Nanobody binding at a tryptophan-bearing helix of UPF0102 protein A2912_02570

A tryptophan, the second of an adjacent pair on a helix, is the landmark of the site considered here. It belongs to the UPF0102 protein A2912_02570 from Candidatus Buchananbacteria, and the sequence used may represent one domain of that protein. The binder is a nanobody (VHH) of 126 residues. All structures and effects on binding described here are inferred by computation, and none has been measured.

Target sequence: MDRLSLGKIGEKYARHYLWWRGYKILTANYRKRFGEVDLICKKGRTVVFVEVKTRRGLAAGWPEEAVTPEKLEKIMAAGLSYLAESRRRSDWRIDVLSILVNDQNQPIEIKHFKDVN

Starting nanobody: QVQLVESGGGLVQAGGSLRLSCAVSGRTFSVSRVGWFRQAPGKEREFVAGINLRDDYTYVADSAKGRFTISRDNAKNSVYLQMDSLKPEDTALYYCAARREDPDDPYLIYLDADYWGQGTQVTVSS

The two are predicted to dock like this:
Amino acid sequence: MDRLSLGKIGEKYARHYLWWRGYKILTANYRKRFGEVDLICKKGRTVVFVEVKTRRGLAAGWPEEAVTPEKLEKIMAAGLSYLAESRRRSDWRIDVLSILVNDQNQPIEIKHFKDVN
Amino acid sequence: QVQLVESGGGLVQAGGSLRLSCAVSGRTFSVSRVGWFRQAPGKEREFVAGINLRDDYTYVADSAKGRFTISRDNAKNSVYLQMDSLKPEDTALYYCAARREDPDDPYLIYLDADYWGQGTQVTVSS
């Protein structure tokens, strides 16, 4: 049995969710020394930097766990670097996907918090 | 109203192939995506593959990549799931599903759809 981290399981389901909801996946796990973005996608003319949070079971609390201002700055810095490297002059935003999986790592629920910055 | 009718399920040996069909009818002008989902006994429904009806761009879930292909025949208003190299783990009830243009809804059940078919059973024996 392949053992994937909970984060990689959540990222897989995030990609399924985003595609089904009309987003185009541009890249995953975009990393710089000063920050990283879990998923970068596009909805219409807006580029969306997505932070994916994954929890197993309801005992872990509510999935709306806030992203700290410091984390948002790192996501923004990495995301803006992506735009510069890809020569995009697009509107952008930061979203959070909170994903709840069961004990079999199947998704139960996704909350999509748009424009958290 | 949109109606989705699946067909093509059945019993097949491991390594075999099946082609599922989803006939899409009714007020379909607002439908932007059609996809296939599956649910095995005791498991949650999961995404398998989808097609964007605007540009024919397809997306196949990692578990099915390289084995399943989604396509459509616009003249027949049908979407197909070609399933090759079938495994016992692919045994499930397969549903066709459709979405209209994305509504702004911040709280969702995983991979919800506007319309669902009745499902067609695929059983893969060893």

Residues are numbered sequentially along each chain, without an antibody numbering scheme. The landmark tryptophan is the target's W20, which shares its helix with R15, H16, Y17, W19 and R21. In the starting model, the binder's R33 (CDR1), F37 (framework), A97 and R99 (both CDR3) gather around W20, and the binder's D112 makes a backbone hydrogen bond with it. The binder's F47 and Y59 lie against the target's H16 and W19, while its D62 forms a salt bridge with the target's R15. The middle of CDR3 extends to the target's strand residues between E109 and K114.

Each trial applies one or more swaps to the parent sequence, meaning the best design up to that point, and is judged against it. Swaps always refer to binder positions.

Trial 1. G50Y, in CDR2, is predicted to weaken binding. The original glycine only grazes the target's W19, and with tyrosine in its place the complex cannot be modelled reliably. An aromatic ring beside a tryptophan can give useful stacking, but only where there is space for it. The likely reading is that this position has little room, although no dependable structure confirms a clash. The parent sequence is retained.

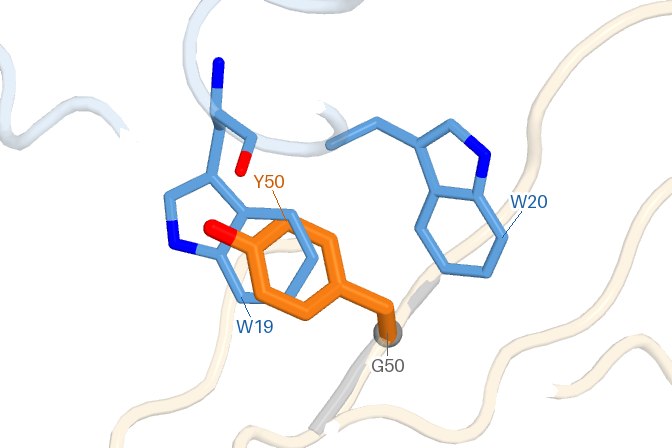
G50Y is laid onto the earlier design's pose near the target's W19 and W20, with the old side chain in gray, the new one in orange and target residues in blue. The close-ups each come from a single predicted structure, whose polar contacts are dashed; the description keeps to bonds found in a majority of the models.

Trial 2. With G50S+L111F, predicted affinity is lower. In the parent sequence, L111 of CDR3 rests against the target's H16, Y17 and W20, and G50 sits at the edge of W19. The variant yields no trustworthy binding arrangement, so its contacts are unknown. Both swaps add bulk beside the target helix, and serine also adds a polar hydroxyl. Either could interfere with the fit, and neither is kept.

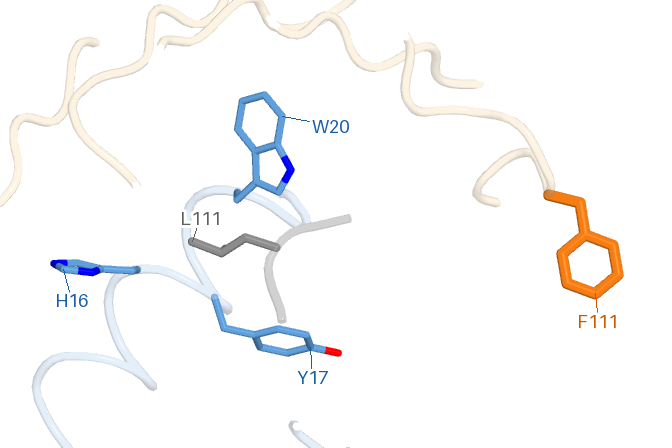
L111F is superimposed on the earlier design's pose, with the target's H16, Y17 and W20.

Trial 3. V31L+Y107P is predicted to strengthen binding. Position 31, in CDR1, has no lasting contact with the target as either valine or leucine. In CDR3, Y107 lies against the target's W62 and K111 and hydrogen-bonds to E109, whereas the proline touches R21 instead. The binder's P106 also loses its backbone hydrogen bond with the target's H112, and its L108 leaves Y17 and R21. The design thus improves while giving up contacts, which the contacts alone do not explain. Proline restricts the backbone and may favor a better loop shape, but its effect cannot be separated from that of V31L. Both swaps enter the parent sequence.

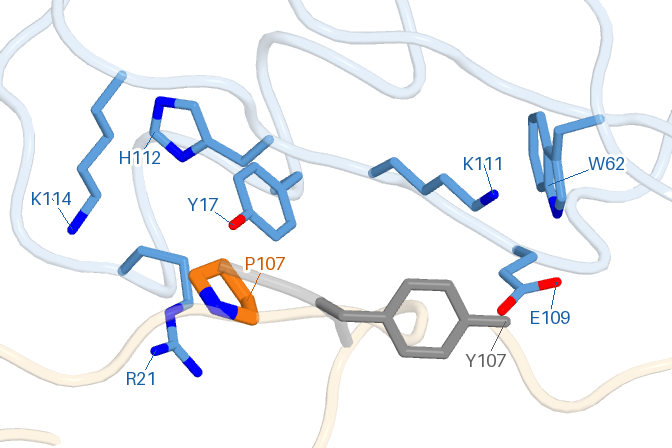
Y107P is shown among the target's Y17, R21, W62, E109, K111, H112 and K114.

Trial 4. L108G, again in CDR3, gives higher predicted affinity. The leucine by now only skims the target's E109, I110 and K111, and the glycine is just as lightly engaged with Y17, R21 and I110. The larger change occurs nearby, where the binder's D105 gains salt bridges with the target's K43 and K114 and a backbone hydrogen bond to K114. The binder's L111 meanwhile loses contact with W20. Glycine permits backbone angles that leucine disfavors, so it plausibly lets the loop bring the aspartate to these positive charges. The swap is carried forward.

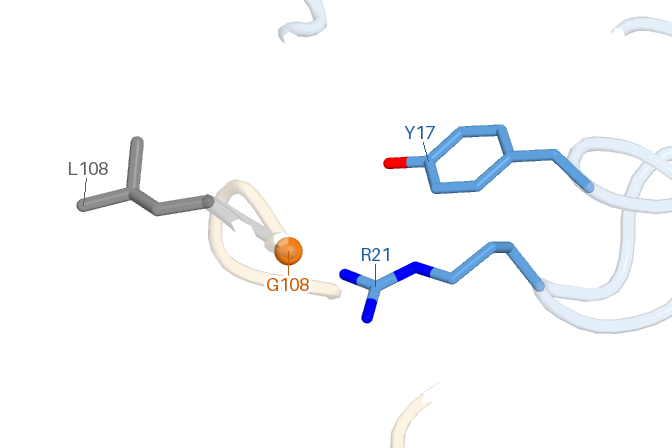
L108G is shown beside the target's Y17 and R21, with the old binder laid onto the new pose.

Trial 5. For G50S+A98L, predicted affinity is much lower. G50 and the CDR3 residue A98 are small and make only marginal contact with the target's W19 and W20, respectively. Once both are enlarged, no credible model of the complex emerges. Every substitution tried at position 50 has had this result, which suggests a need for glycine. Serine is never tested alone, however, and the leucine may account for much of this loss. The parent sequence stands.

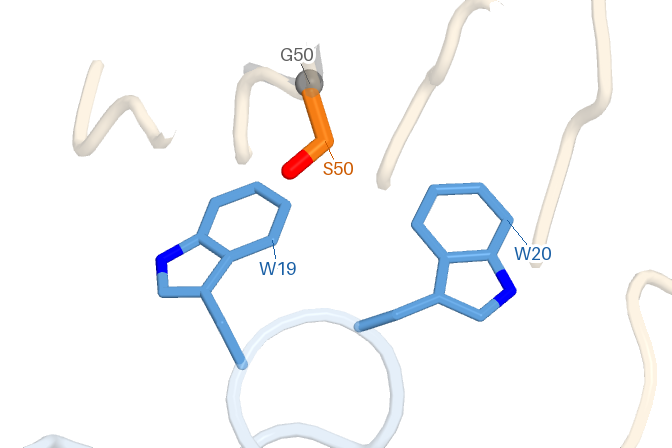
G50S is overlaid on the earlier design's pose, next to the target's W19 and W20.

Trial 6. Y59T, in CDR2, is predicted to weaken binding greatly. The tyrosine spans the target's H16 and W19, while threonine reaches only W19, and the binder's framework residue A61 also loses its contact with H16. A broad aromatic ring can cover neighboring side chains on a helix in a way that a short, branched residue cannot. Because the swap is made alone, it offers good evidence that this coverage matters in the model. Tyrosine stays.

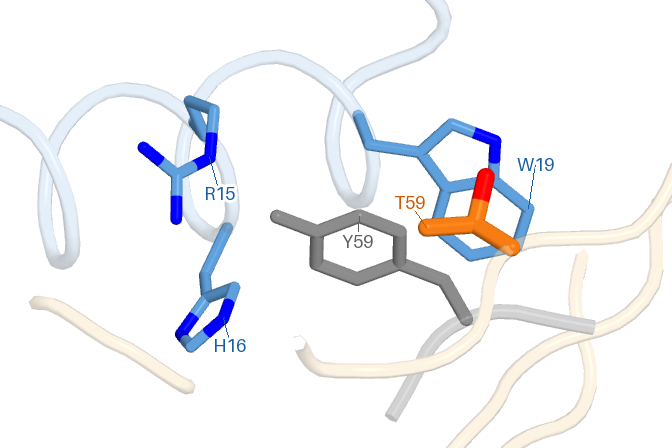
Y59T is shown against the target's R15, H16 and W19.

Trial 7. Predicted affinity is higher with Y57L+P106S. Position 57, in CDR2, remains on the fringe of the target's W19 with either side chain. In CDR3, serine preserves the backbone hydrogen bond that P106 makes to the target's R21 and adds one to K114, and the binder's D105 settles more closely against K114. Removing the proline ring may let the loop adapt to this basic patch. The visible changes center on position 106, but a contribution from Y57L cannot be excluded. Both swaps join the parent sequence.

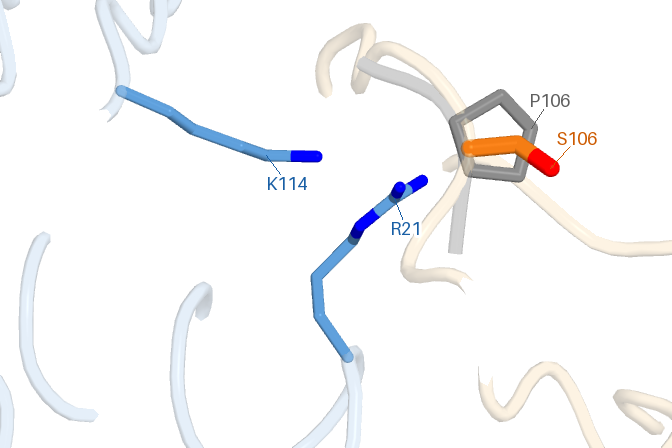
P106S is shown with the target's R21 and K114.

Trial 8. N52K+I109P leaves predicted affinity essentially unchanged. Asparagine and lysine at CDR2 position 52 both merely brush the target's W19. I109, in CDR3, has faint contact with Y17 and R21, of which proline retains only that with Y17, and the binder's R99 no longer rests against R21. Both positions seem peripheral enough to accept quite different chemistry, unless opposing effects cancel. The pair is not adopted.

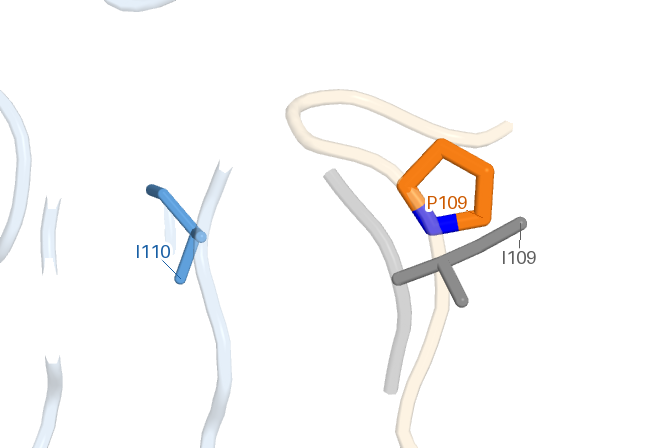
I109P is shown near the target's I110.

Trial 9. S106T, in CDR3, makes no appreciable difference to predicted binding. Threonine keeps the backbone hydrogen bond to the target's R21 but loses the one to K114. The added methyl group is evidently tolerated, and the K114 bond appears dispensable, which cautions against crediting the gain in trial 7 to that bond alone. Serine remains in the parent sequence.

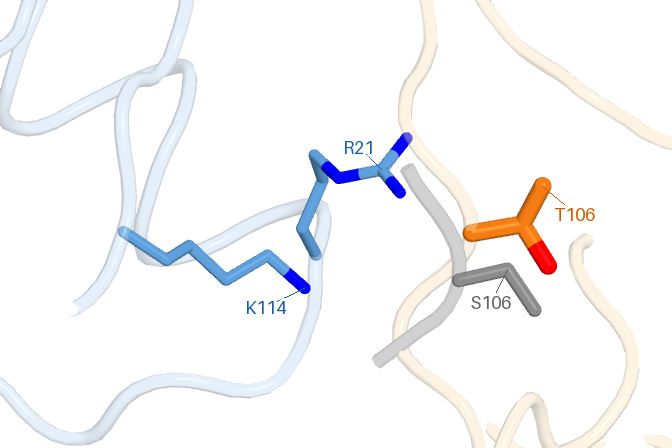
S106T is shown alongside the target's R21 and K114.

Trial 10. N52G+Y110L is predicted to weaken binding. Position 52 still makes only glancing contact with the target's W19, and leucine at CDR3 position 110 meets the same target residues as tyrosine, P107 and I110. The losses lie elsewhere in CDR3: D105 gives up its hydrogen bond to the target's Y23 and its backbone bond to K114, and S106 loses its backbone bond to R21. The larger tyrosine may brace the loop so that these bonds can form, though added flexibility from the glycine could also be responsible. Both swaps are discarded.

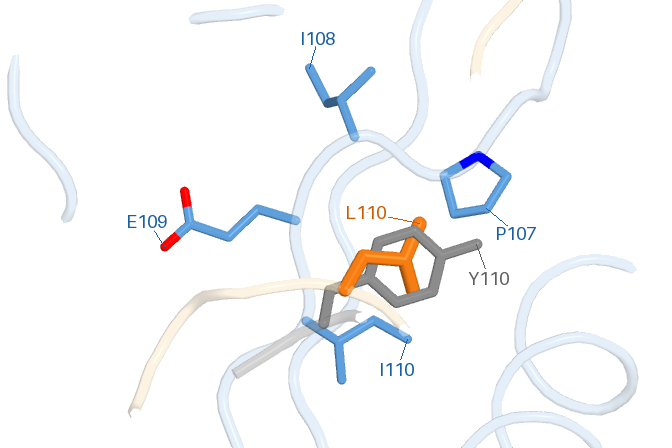
Y110L is shown with the target's P107, I108, E109 and I110.

Trial 11. A98D+A113T, both in CDR3, lowers predicted affinity sharply. Each alanine lightly touches the target's W20. The aspartate does likewise, while the threonine has no consistent target contact. The binder's D114 gains a hydrogen bond and side-chain contact with W20, but its R33 loses that tryptophan, and its D105 loses the hydrogen bond to Y23 and the backbone bond to K114. Larger, more polar residues at the base of CDR3 may reshape both the surroundings of W20 and the loop beyond. Neither alanine is tested alone, and both are retained.

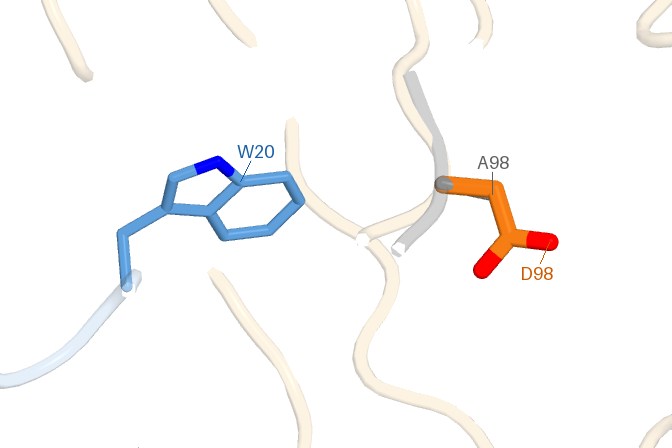
A98D is shown beside the target's W20.

Trial 12. G35W+D105N is predicted to weaken binding severely. In the parent sequence, G35 of CDR1 just reaches the target's W20, and D105 of CDR3 forms salt bridges with R21, R93 and K114, hydrogen-bonds to Y23 and lies against K43. The variant cannot be placed on the target with any certainty. Asparagine resembles aspartate in shape but lacks the charge that complements this basic patch, and tryptophan adds great bulk where there may be no room. Either change could suffice, and the parent sequence is kept.

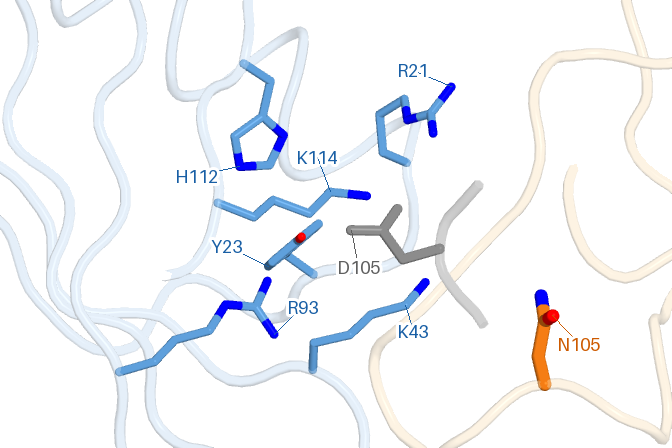
D105N is laid onto the earlier design's pose, among the target's R21, Y23, K43, R93, H112 and K114.

Trial 13. With R33L+P107W, predicted affinity is far lower. The long CDR1 arginine runs across the target's W19, W20 and G22, whereas leucine falls short of G22. In CDR3, the binder's P107 is only loosely associated with R21 and K114, and its replacement lies against the target's K111 and F113. The binder's Y110 gains contact with Y13, but D105 loses its hydrogen bond to Y23, together with its salt bridge and side-chain contact with K114. The tryptophan may draw the loop away from its polar partners, and the loss of arginine may add to the cost. Neither swap is retained.

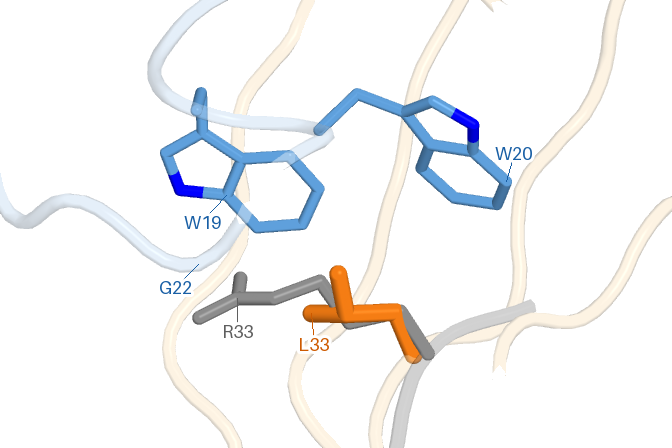
R33L is shown with the target's W19, W20 and G22.

Trial 14. After L111V, in CDR3, predicted affinity is about the same. Although L111 lies against the target helix in the starting design, it has no persistent target contact in the present parent sequence, and neither does valine. The neighboring binder residue Y110 gains contact with the target's Y13 and H16, including a hydrogen bond to H16, without evident benefit. Additional contacts therefore need not imply a better design. Leucine is kept.

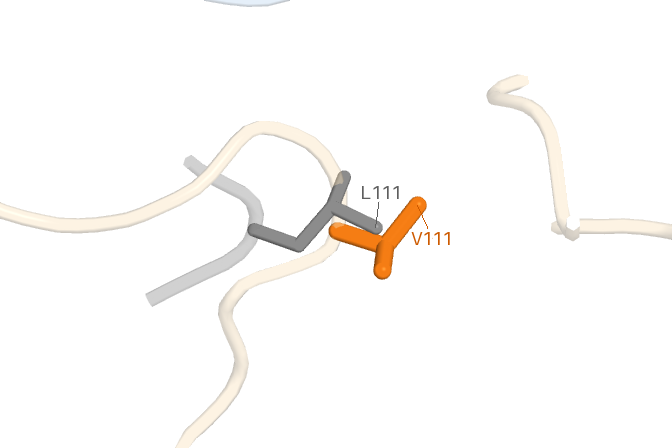
L111V is shown with no target residue close enough to be drawn.

Trial 15. R99Q+S106G, both in CDR3, is predicted to weaken binding. R99 lies against the target's W20 and R21, despite the proximity of their positive charges in the arginine pair. Glutamine removes that possible repulsion but retains only the W20 contact. Glycine at 106 loses the backbone hydrogen bonds to R21 and K114, and D105 loses its hydrogen bond to Y23 and its close fit against K114, although the binder's A113 gains contact with W20. A more flexible loop may outweigh any electrostatic relief, or the arginine may itself be useful. The parent sequence is unchanged.

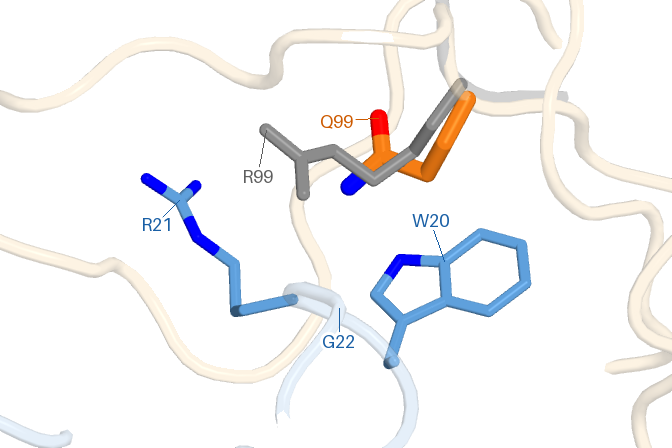
R99Q is shown with the target's W20, R21 and G22.

The best design overall is the one established in trial 7, which carries V31L+Y57L+P106S+Y107P+L108G relative to the start. Its predicted affinity is much higher than that of the starting nanobody, and its interface is modelled with moderate confidence.

Final nanobody: QVQLVESGGGLVQAGGSLRLSCAVSGRTFSLSRVGWFRQAPGKEREFVAGINLRDDLTYVADSAKGRFTISRDNAKNSVYLQMDSLKPEDTALYYCAARREDPDDSPGIYLDADYWGQGTQVTVSS

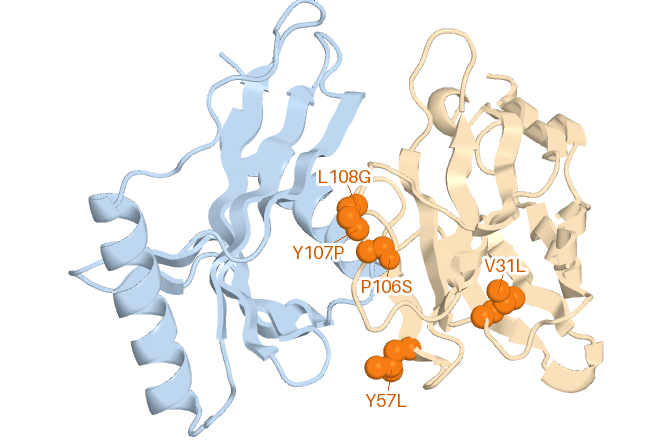
The whole final complex is shown with the target in pale blue, the binder in pale orange and the side chains that differ from the start as orange spheres.

The predictions favor a binder that covers the aromatic face of the target helix. Binder residues F47 and Y59 lie across H16 and W19, with the clearest evidence supporting a large ring at 59. Around the target's W20, the preferred design retains R33, F37, A97, R99 and D112, and keeps small residues at 35, 50, 98 and 113. The predictions argue against bulk at 50 and, less directly because the swaps are paired, against enlarging the other small residues.

They also favor acidic side chains facing the target's positive charges: binder D62 at R15, D112 at R21 and especially D105 in the patch formed by R21, K43, R93 and K114. The loop presenting D105 fares best with serine or threonine at 106, proline at 107, glycine at 108 and tyrosine at 110, while positions 52, 109 and 111 appear to allow some variation. Several variants with lower predicted affinity lose the hydrogen bond between D105 and the target's Y23, even when they gain contacts elsewhere. The models thus favor avoiding swaps that crowd the target's tryptophans, uncover its H16 or displace the binder's aspartate from the basic patch.